# Fitting a minibinder to a mixed polar and apolar site on a sulfurtransferase

This site on an alphaproteobacterial sulfurtransferase posed a problem of mixed chemistry: exposed aromatic rings and prolines lay close to arginines and glutamates. Covering apolar surface is generally favorable, but stripping water from a charge is costly unless a partner replaces it. All structures and binding outcomes described here were predicted computationally, and none was measured in an assay.

Target sequence: MTETGYAGDRSPAEVFEALKADPNAVLVDVRTVPEWQFVGVPDLTRLDRAALFVEWQSYPEMNVNLAFVDQVRAQGVTPEQPVYLLCRSGARSKAAAKALTEAGFAECYNVAEGFEGDKDDAGRRGNVGGWRHRGLPWRQQ

Starting minibinder, 66 residues: QNPFLRGFPPEEFKNFDSEEVYKKFLEHLKKKIETSGGKNRKKYEKLYEKASKGLEKMKKEDEENQ

Computed backbone of the complex, before any changes:
């Protein structure tokens, strides 16, 4: 166990390389259905992989999904697998990583910057970080 | 596809951030409220309240990401 309650942060580029190098590693996108459908999703088809999708906070109320850990397990993720958790900018995915760690998952990482990244000085996302900004594969559904 | 966005071309949603998507859903719900009565209106009003709370949580997410 780490002092922070999860295994740490990784940049989007580090995460993509980790998924390429380790077929047991998984990417779990913990955003909401509307975000997946209309903002876009990571595209791991280049690696012959797919991201897993489990809401940490459920649309529309954005309450914590009390079934989150059970749903991750139901998708076939075991406690021994490295898990990389991705959200919009890092907050939900950090909470999700801590929840999985408390439930016994050994290597839960937060994808720093998330999918959209933080806002720049003009209040716009996508210009200072994020999976999309870093040029990693993504698509709209 | 999300039924709240039926009739919107997918290309019009390109480059939306999550907050813009949520705002569009609220606009759609408001239109449903305006064109509905009885049980349906109350259903959409309740959903609008829930989605409004969700949008506020989304706006506060960056403030809590320290």
């Amino acid at each position: 166990m780490t002092e922070t309650g999860y295994a740490g942060d990784r940049s989007p580029a580090e995460v993509f390389e980790a998924l390429k190098a380790d077929p047991n590693a998984v990417l779990v996108d913990v955003r909401t259905v509307p975000e997946w459908q209309f903002v876009g999703v990571p595209d791991l088809t280049r690696l012959d992989r797919a991201a897993l999708f489990v809401e940490w906070q459920s649309y529309p109320e954005m309450n914590v999904n009390l079934a989150f850990v059970d749903q991750v397990r139901a998708q076939g993720v075991t406690p021994e697998q490295p898990v990389y958790l991705l959200c919009r900018s890092g907050a939900r995915s950090k909470a999700a990583a801590k929840a999985l760690t408390e439930a016994g998952f050994a290597e839960c990482y937060n994808v720093a910057e998330g999918f959209e990244g933080d806002k720049d000085d003009a209040g716009r996302r996508g210009n200072v970080g994020g999976w999309r900004h870093r040029g990693l594969p993504w698509r709209q559904q | 596809q999300n039924p709240f966005l039926r009739g919107f071309p997918p290309e019009e949603f390109k480059n939306f951030d999550s907050e813009e998507v949520y705002k569009k859903f609220l606009e759609h719900l408001k239109k449903k409220i305006e064109t509905s009565g009885g049980k349906n209106r109350k259903k959409y009003e309740k959903l609008y309240e829930k989605a409004s709370k969700g949008l506020e949580k989304m706006k506060k997410e960056d403030e809590e990401n320290q």

The starting binder met the target with an N-terminal loop and two helices. A script chose the mutations, applying each set to the best design so far. All mutations refer to the binder.

## The two helices against the target's rings and charges

Step 1 combined Asp17Leu in the loop, Phe25Tyr in helix 1 and Glu61Asp in helix 2, and predicted affinity was far lower than for the starting design. Binder Asp17 had sat near the like charge of target Glu116, Phe25 had rested on target Tyr59, and Glu61 had formed salt bridges with target Arg88 and Arg92. The variant could not be placed reliably, so the shorter reach of aspartate was only one possible cause.

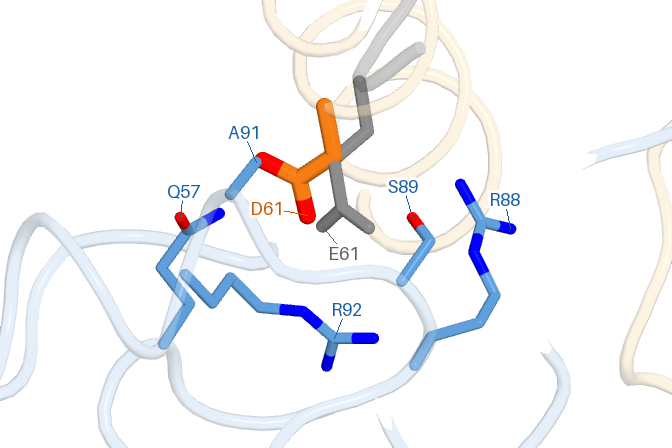
Glu61Asp laid onto the earlier pose near target Arg88, Ala91 and Arg92, with the old side chain gray, the new one orange and target residues blue. Dashes in these pictures mark polar contacts in a single prediction; the description keeps to bonds found in a majority of the models.

Step 2 paired Tyr22Phe in helix 1 with Lys50Met in helix 2, and computed binding went up. Binder residue 22 gave up its hydrogen bond to target Thr32 but stayed against Tyr59 and Met62. Residue 50 lost a salt bridge to target Glu61, kept touching it, and took over target Pro60 from binder Leu47. Apolar packing may have been worth more here than the polar links. Both mutations were carried forward.

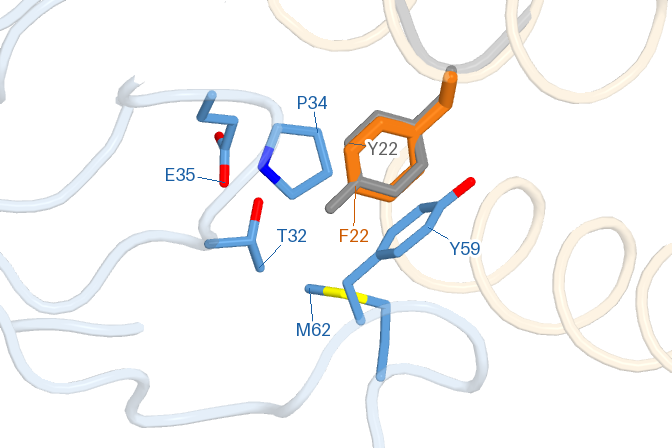
Tyr22Phe beside target Thr32, Tyr59 and Met62.

Step 3, Lys14Glu in the loop with Met58Val in helix 2, was inferior by the score. Residue 14 lost its faint contact with target Gln140. Valine kept the contact with target Met62 and a backbone hydrogen bond to Arg88, but no longer lay against Arg88 and Arg92, probably because it lacked methionine's length.

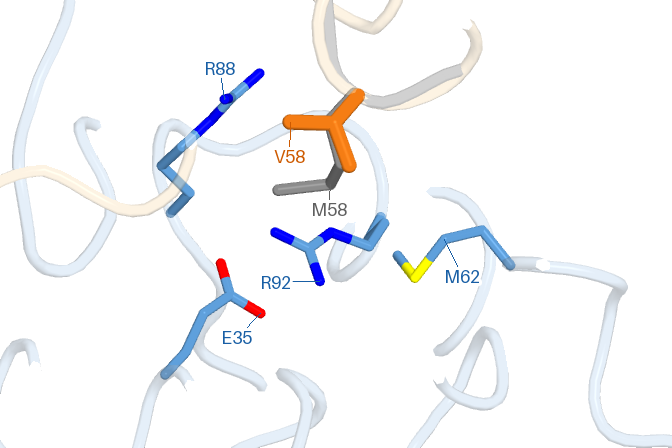
Met58Val among target Glu35, Met62, Arg88 and Arg92.

In step 4, Phe25Leu, Glu61Leu and Asp62Pro together were predicted to be very harmful. The binder's ring had covered target Pro34, Phe38 and Tyr59, while its two acids had paired with target Arg88, Arg92 and Arg125. No dependable complex emerged. Lost charge pairing was a plausible cause, as was proline's tendency to disrupt a helix.

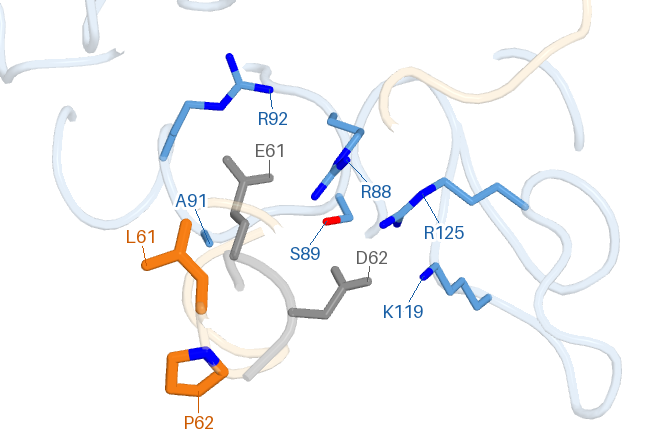
Glu61Leu and Asp62Pro laid onto the earlier pose near target Arg88, Arg92 and Arg125.

Step 5 made the single mutation Ser18Asn in helix 1, and computed binding went down sharply. Serine had hydrogen-bonded to target Arg88 and, through both side chain and backbone, to target Glu116. Asparagine bonded to target Glu35 and Arg88 but let go of Glu116, which suggested that the small hydroxyl had a fit that the longer amide could not reproduce.

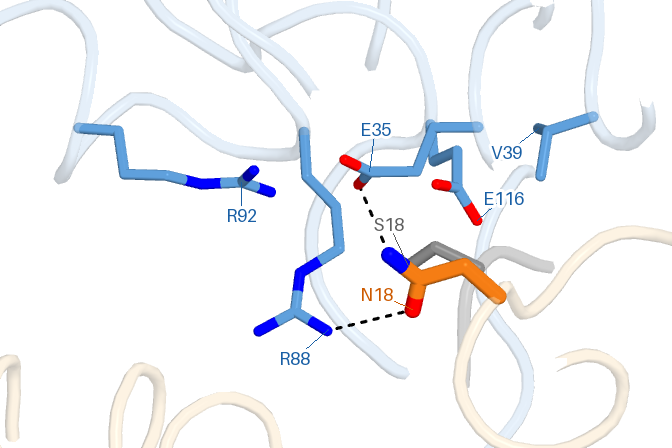
Ser18Asn with target Glu35, Arg88 and Glu116.

Step 6 introduced Phe22Met, Phe25Tyr and Glu61Ile, and was far inferior by the score. Binder residues 22 and 25 still touched target Tyr59, but the former lost Met62 and the latter Pro34 and Phe38. Isoleucine leaned on target Arg92 without either of glutamate's salt bridges. A new bridge from binder Glu19 to target Arg88 apparently did not compensate.

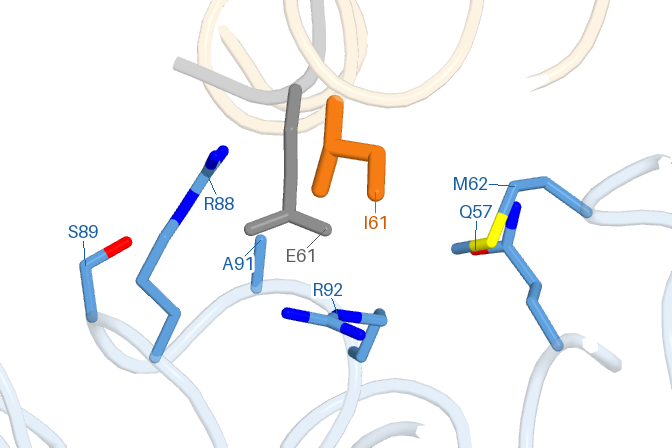
Glu61Ile facing target Arg88, Ala91 and Arg92.

With Asp17Pro and Phe25Ala in step 7, predicted affinity was lower. Proline removed a negative charge near target Glu116, and binder Glu19 gained salt bridges to target Arg88 and Arg125. Alanine, however, only grazed target Tyr59 and no longer reached Pro34 or Phe38, a loss of apolar cover that may have outweighed those gains.

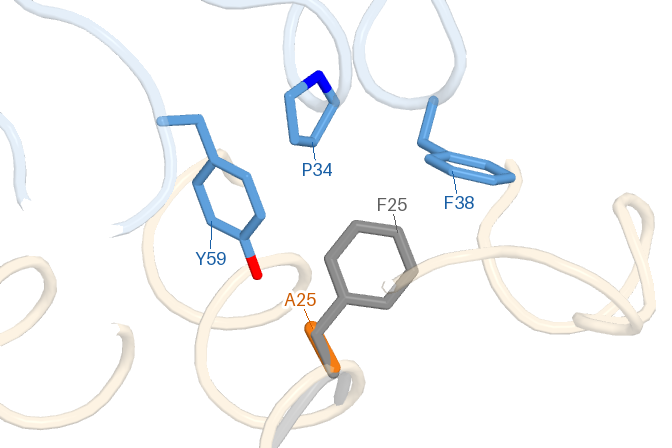
Phe25Ala opposite target Pro34, Phe38 and Tyr59.

Step 8 tried Phe22Trp, Phe25Leu and Glu61Asp, and computed binding went down steeply. Tryptophan added contacts with target Thr32 and Pro60, but leucine missed target Phe38, and aspartate bridged to target Arg92 without Arg88. Binder Met58 also stopped packing against both arginines. The larger ring seemed unable to offset these losses.

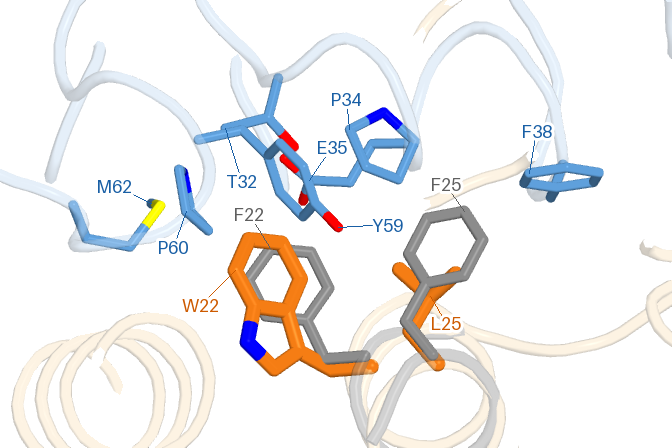
Phe22Trp and Phe25Leu with target Thr32, Pro34, Phe38, Tyr59, Pro60 and Met62.

Step 9 changed one helix 2 residue, Lys57Phe, and predicted affinity was higher. Lysine had touched target Met62 and hydrogen-bonded to target Asn63 and the backbone of target Glu61. Phenylalanine instead settled among target Thr32, Gln57, Met62 and Arg92, whose carbon-rich portions probably suited a ring. The binder also shifted: its Asp17 reached target Arg125, while its Phe22 left target Tyr59 and Met62. This became the best design so far.

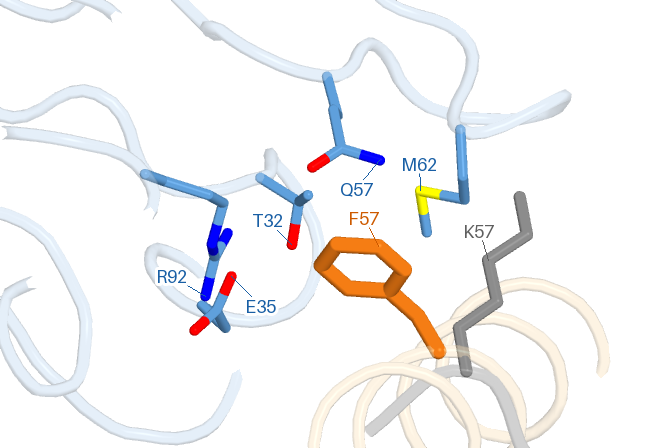
Lys57Phe among target Thr32, Gln57, Met62 and Arg92, with the old binder laid onto the new pose.

## The binder's loop and the surface around target Phe38

Step 10 brought Asn15Gly in the loop together with Val21Thr and Phe25Met in helix 1, and was superior by the score. Glycine, like asparagine, only brushed the target near Arg132 and Trp138. Residue 21 moved from target Val39 to Phe38, which residue 25 continued to cover. Binder Pro9 also reached that ring as Leu5 left it. Repacking around the ring may have helped, though no mutation could be credited alone. All three were kept.

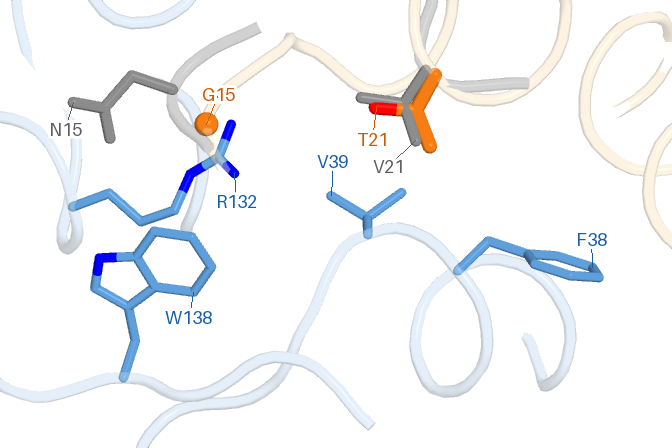
Asn15Gly and Val21Thr with target Phe38, Val39, Arg132 and Trp138.

In step 11, Pro9Gln in the loop, Glu20Asp in helix 1 and Asn65Phe in helix 2 were predicted to be harmful. Proline had lain against target Phe38 and Gln140, whereas glutamine found no lasting partner, and residue 65 lost its light touch on target Ala91. The binder changed position, and its previously unengaged residue 20 gained a salt bridge to target Arg124, apparently too little to repay the lost loop contacts.

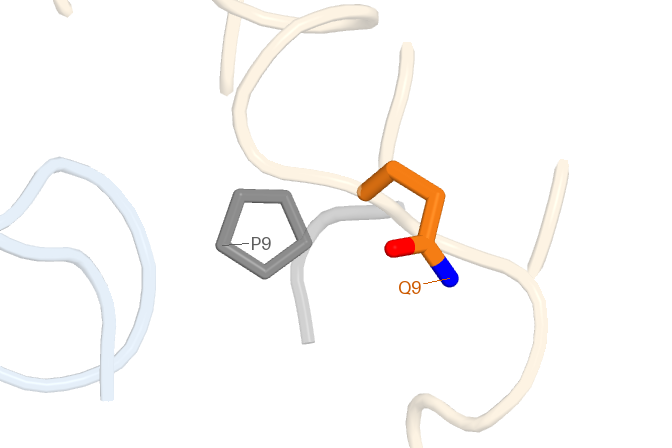
Pro9Gln with the old binder laid onto the new pose and no target residue near enough to draw.

Step 12, Lys14Ala alone, was predicted to be harmless, leaving computed binding about level. Alanine still touched target Gln140 but lost the backbone hydrogen bond to it and the contact with target Trp138. A new backbone bond between binder Gly7 and target Gln141 may have balanced this. The best design so far retained lysine.

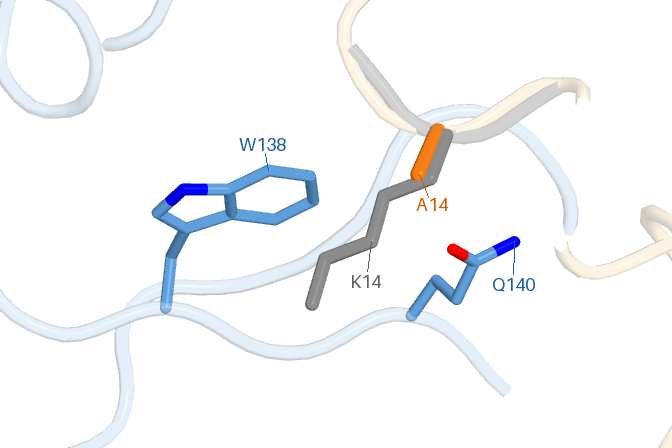
Lys14Ala beside target Trp138 and Gln140.

Step 13 combined the loop mutations Phe8Ile and Pro9Asn with Phe22Leu, and computed binding went down. Both loop positions disengaged, giving up a backbone hydrogen bond to target Gln37 and packing against Phe38 and Gln140. Binder Phe22 had by then spanned target Pro34, Glu35 and Phe38, of which leucine reached only the last. Either loss could have contributed.

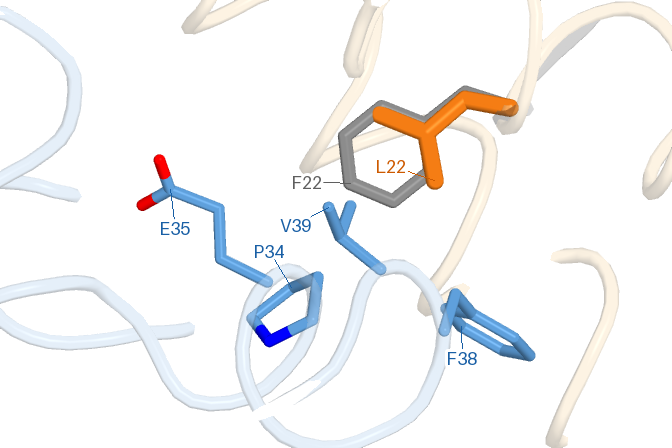
Phe22Leu near target Pro34, Glu35, Phe38 and Val39.

Step 14 placed Gly54Val in helix 2, and predicted affinity was lower. Glycine had only skimmed target Pro34 and Met62, while valine pressed against target Pro34 and Tyr59. Elsewhere, binder Met50 lost target Val33 and binder Pro9 lost target Gln140. The added bulk may have disturbed the wider fit, although other contacts formed and the cause remained uncertain.

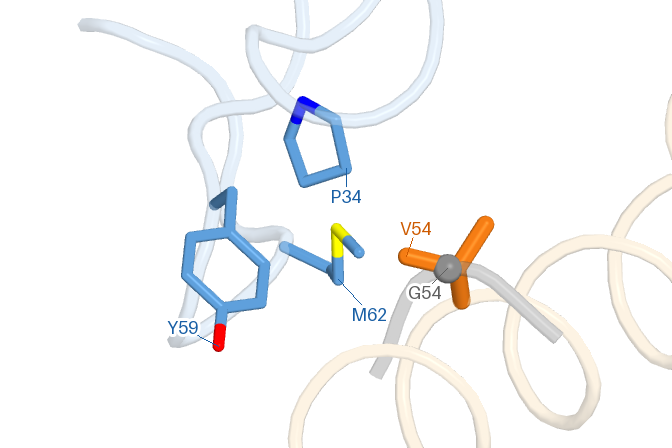
Gly54Val next to target Pro34, Tyr59 and Met62.

Step 15 altered helix 1 with Glu20Trp, Phe22Lys and Met25Leu, and was far inferior by the score. Binder Glu20 had held no stable contact, but Phe22 and Met25 had both covered target Phe38. The new complex was too uncertain to interpret, though putting a charge against that ring was a plausible liability.

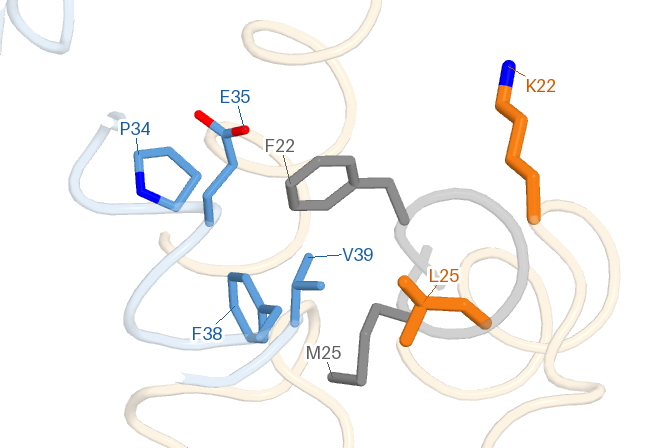
Phe22Lys and Met25Leu laid onto the earlier pose near target Pro34, Glu35 and Phe38.

In step 16, the loop mutations Asn2Ser and Phe13Ile were predicted to be helpful. Their own contacts did not explain why: residue 2 remained unengaged, and residue 13 still only grazed target Gln140. The loop may have settled differently, since binder Phe8 now met target Phe38, Lys14 bonded to the backbone of target Gln141, and the Gly15 backbone bonded to target Arg132. Both mutations were adopted.

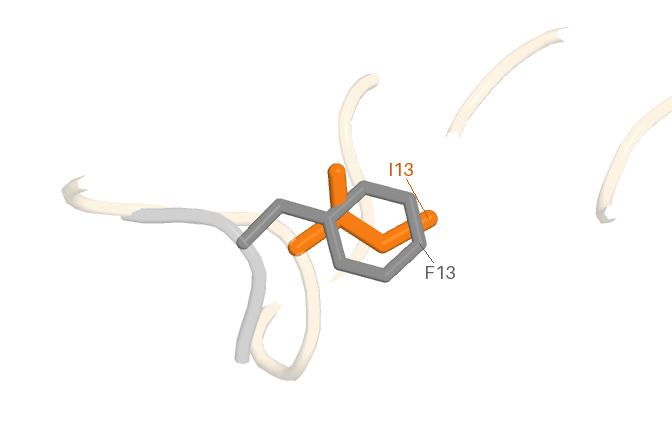
Phe13Ile, with no target residue close enough to be shown.

Step 17 paired Met25Gln with Glu61Arg, and predicted affinity was much lower. Methionine had covered target Phe38, and glutamate had paired with target Arg88 and Arg92. No trustworthy binding arrangement was found. Repulsion between arginines was a likely factor, but the polar amide at position 25 could also have mattered.

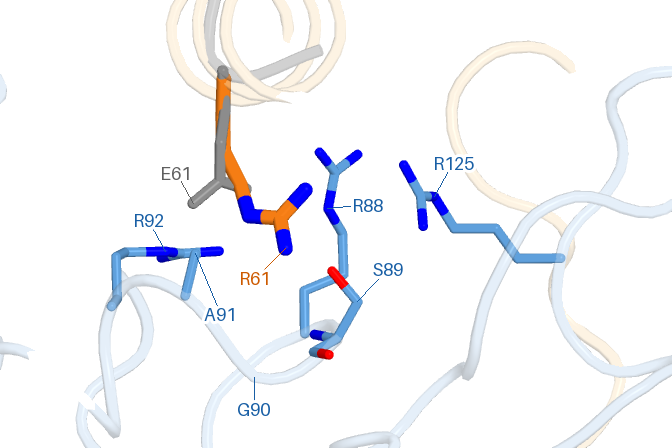
Glu61Arg laid onto the earlier pose near target Arg88, Arg92 and Arg125.

## The interface as a whole

The best design overall came from step 16 and was far superior to the start by the score. It carried Asn2Ser, Phe13Ile, Asn15Gly, Val21Thr, Tyr22Phe, Phe25Met, Lys50Met and Lys57Phe, and its interface was predicted with confidence.

Final sequence: QSPFLRGFPPEEIKGFDSEETFKKMLEHLKKKIETSGGKNRKKYEKLYEMASKGLEFMKKEDEENQ

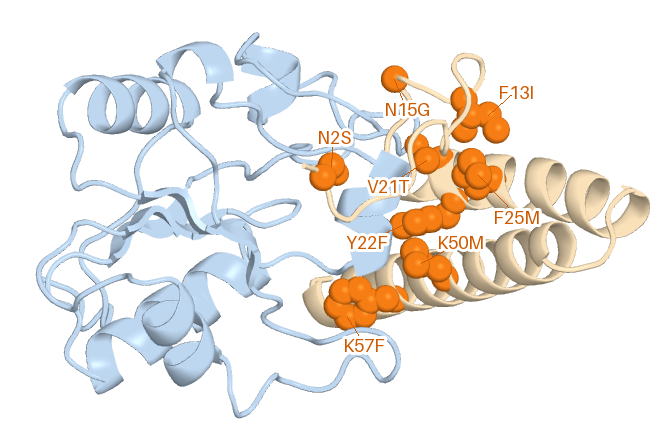
The whole final complex, with the target pale blue, the binder pale orange and side chains that differ from the start as orange spheres.

The predictions favored a largely apolar cover over target Pro34 and Phe38, built from binder Phe22, Met25 and Met50 with help from Phe8, Pro9 and Thr21. They also favored phenylalanine at binder position 57, against target Met62 and Arg92, the only gain traced to a single mutation. The binder's loop added backbone hydrogen bonds to target Gln37, Arg132, Gln140 and Gln141.

On the charged side, they favored a small hydroxyl at binder position 18 for target Glu116, a long methionine at 58 along target Arg88, and acids at 61 and 62 facing target Arg88, Arg92, Lys119 and Arg125. Every replacement of binder Glu61 came with far lower predicted affinity, although position 25 always changed with it.

The clearest things to avoid, each tested alone, were asparagine at binder position 18 and valine at 54. Combined mutations also argued, less directly, against replacing Pro9, charging position 22, trimming position 25 to alanine, shortening Met58, or shortening, neutralizing or reversing the acid at 61.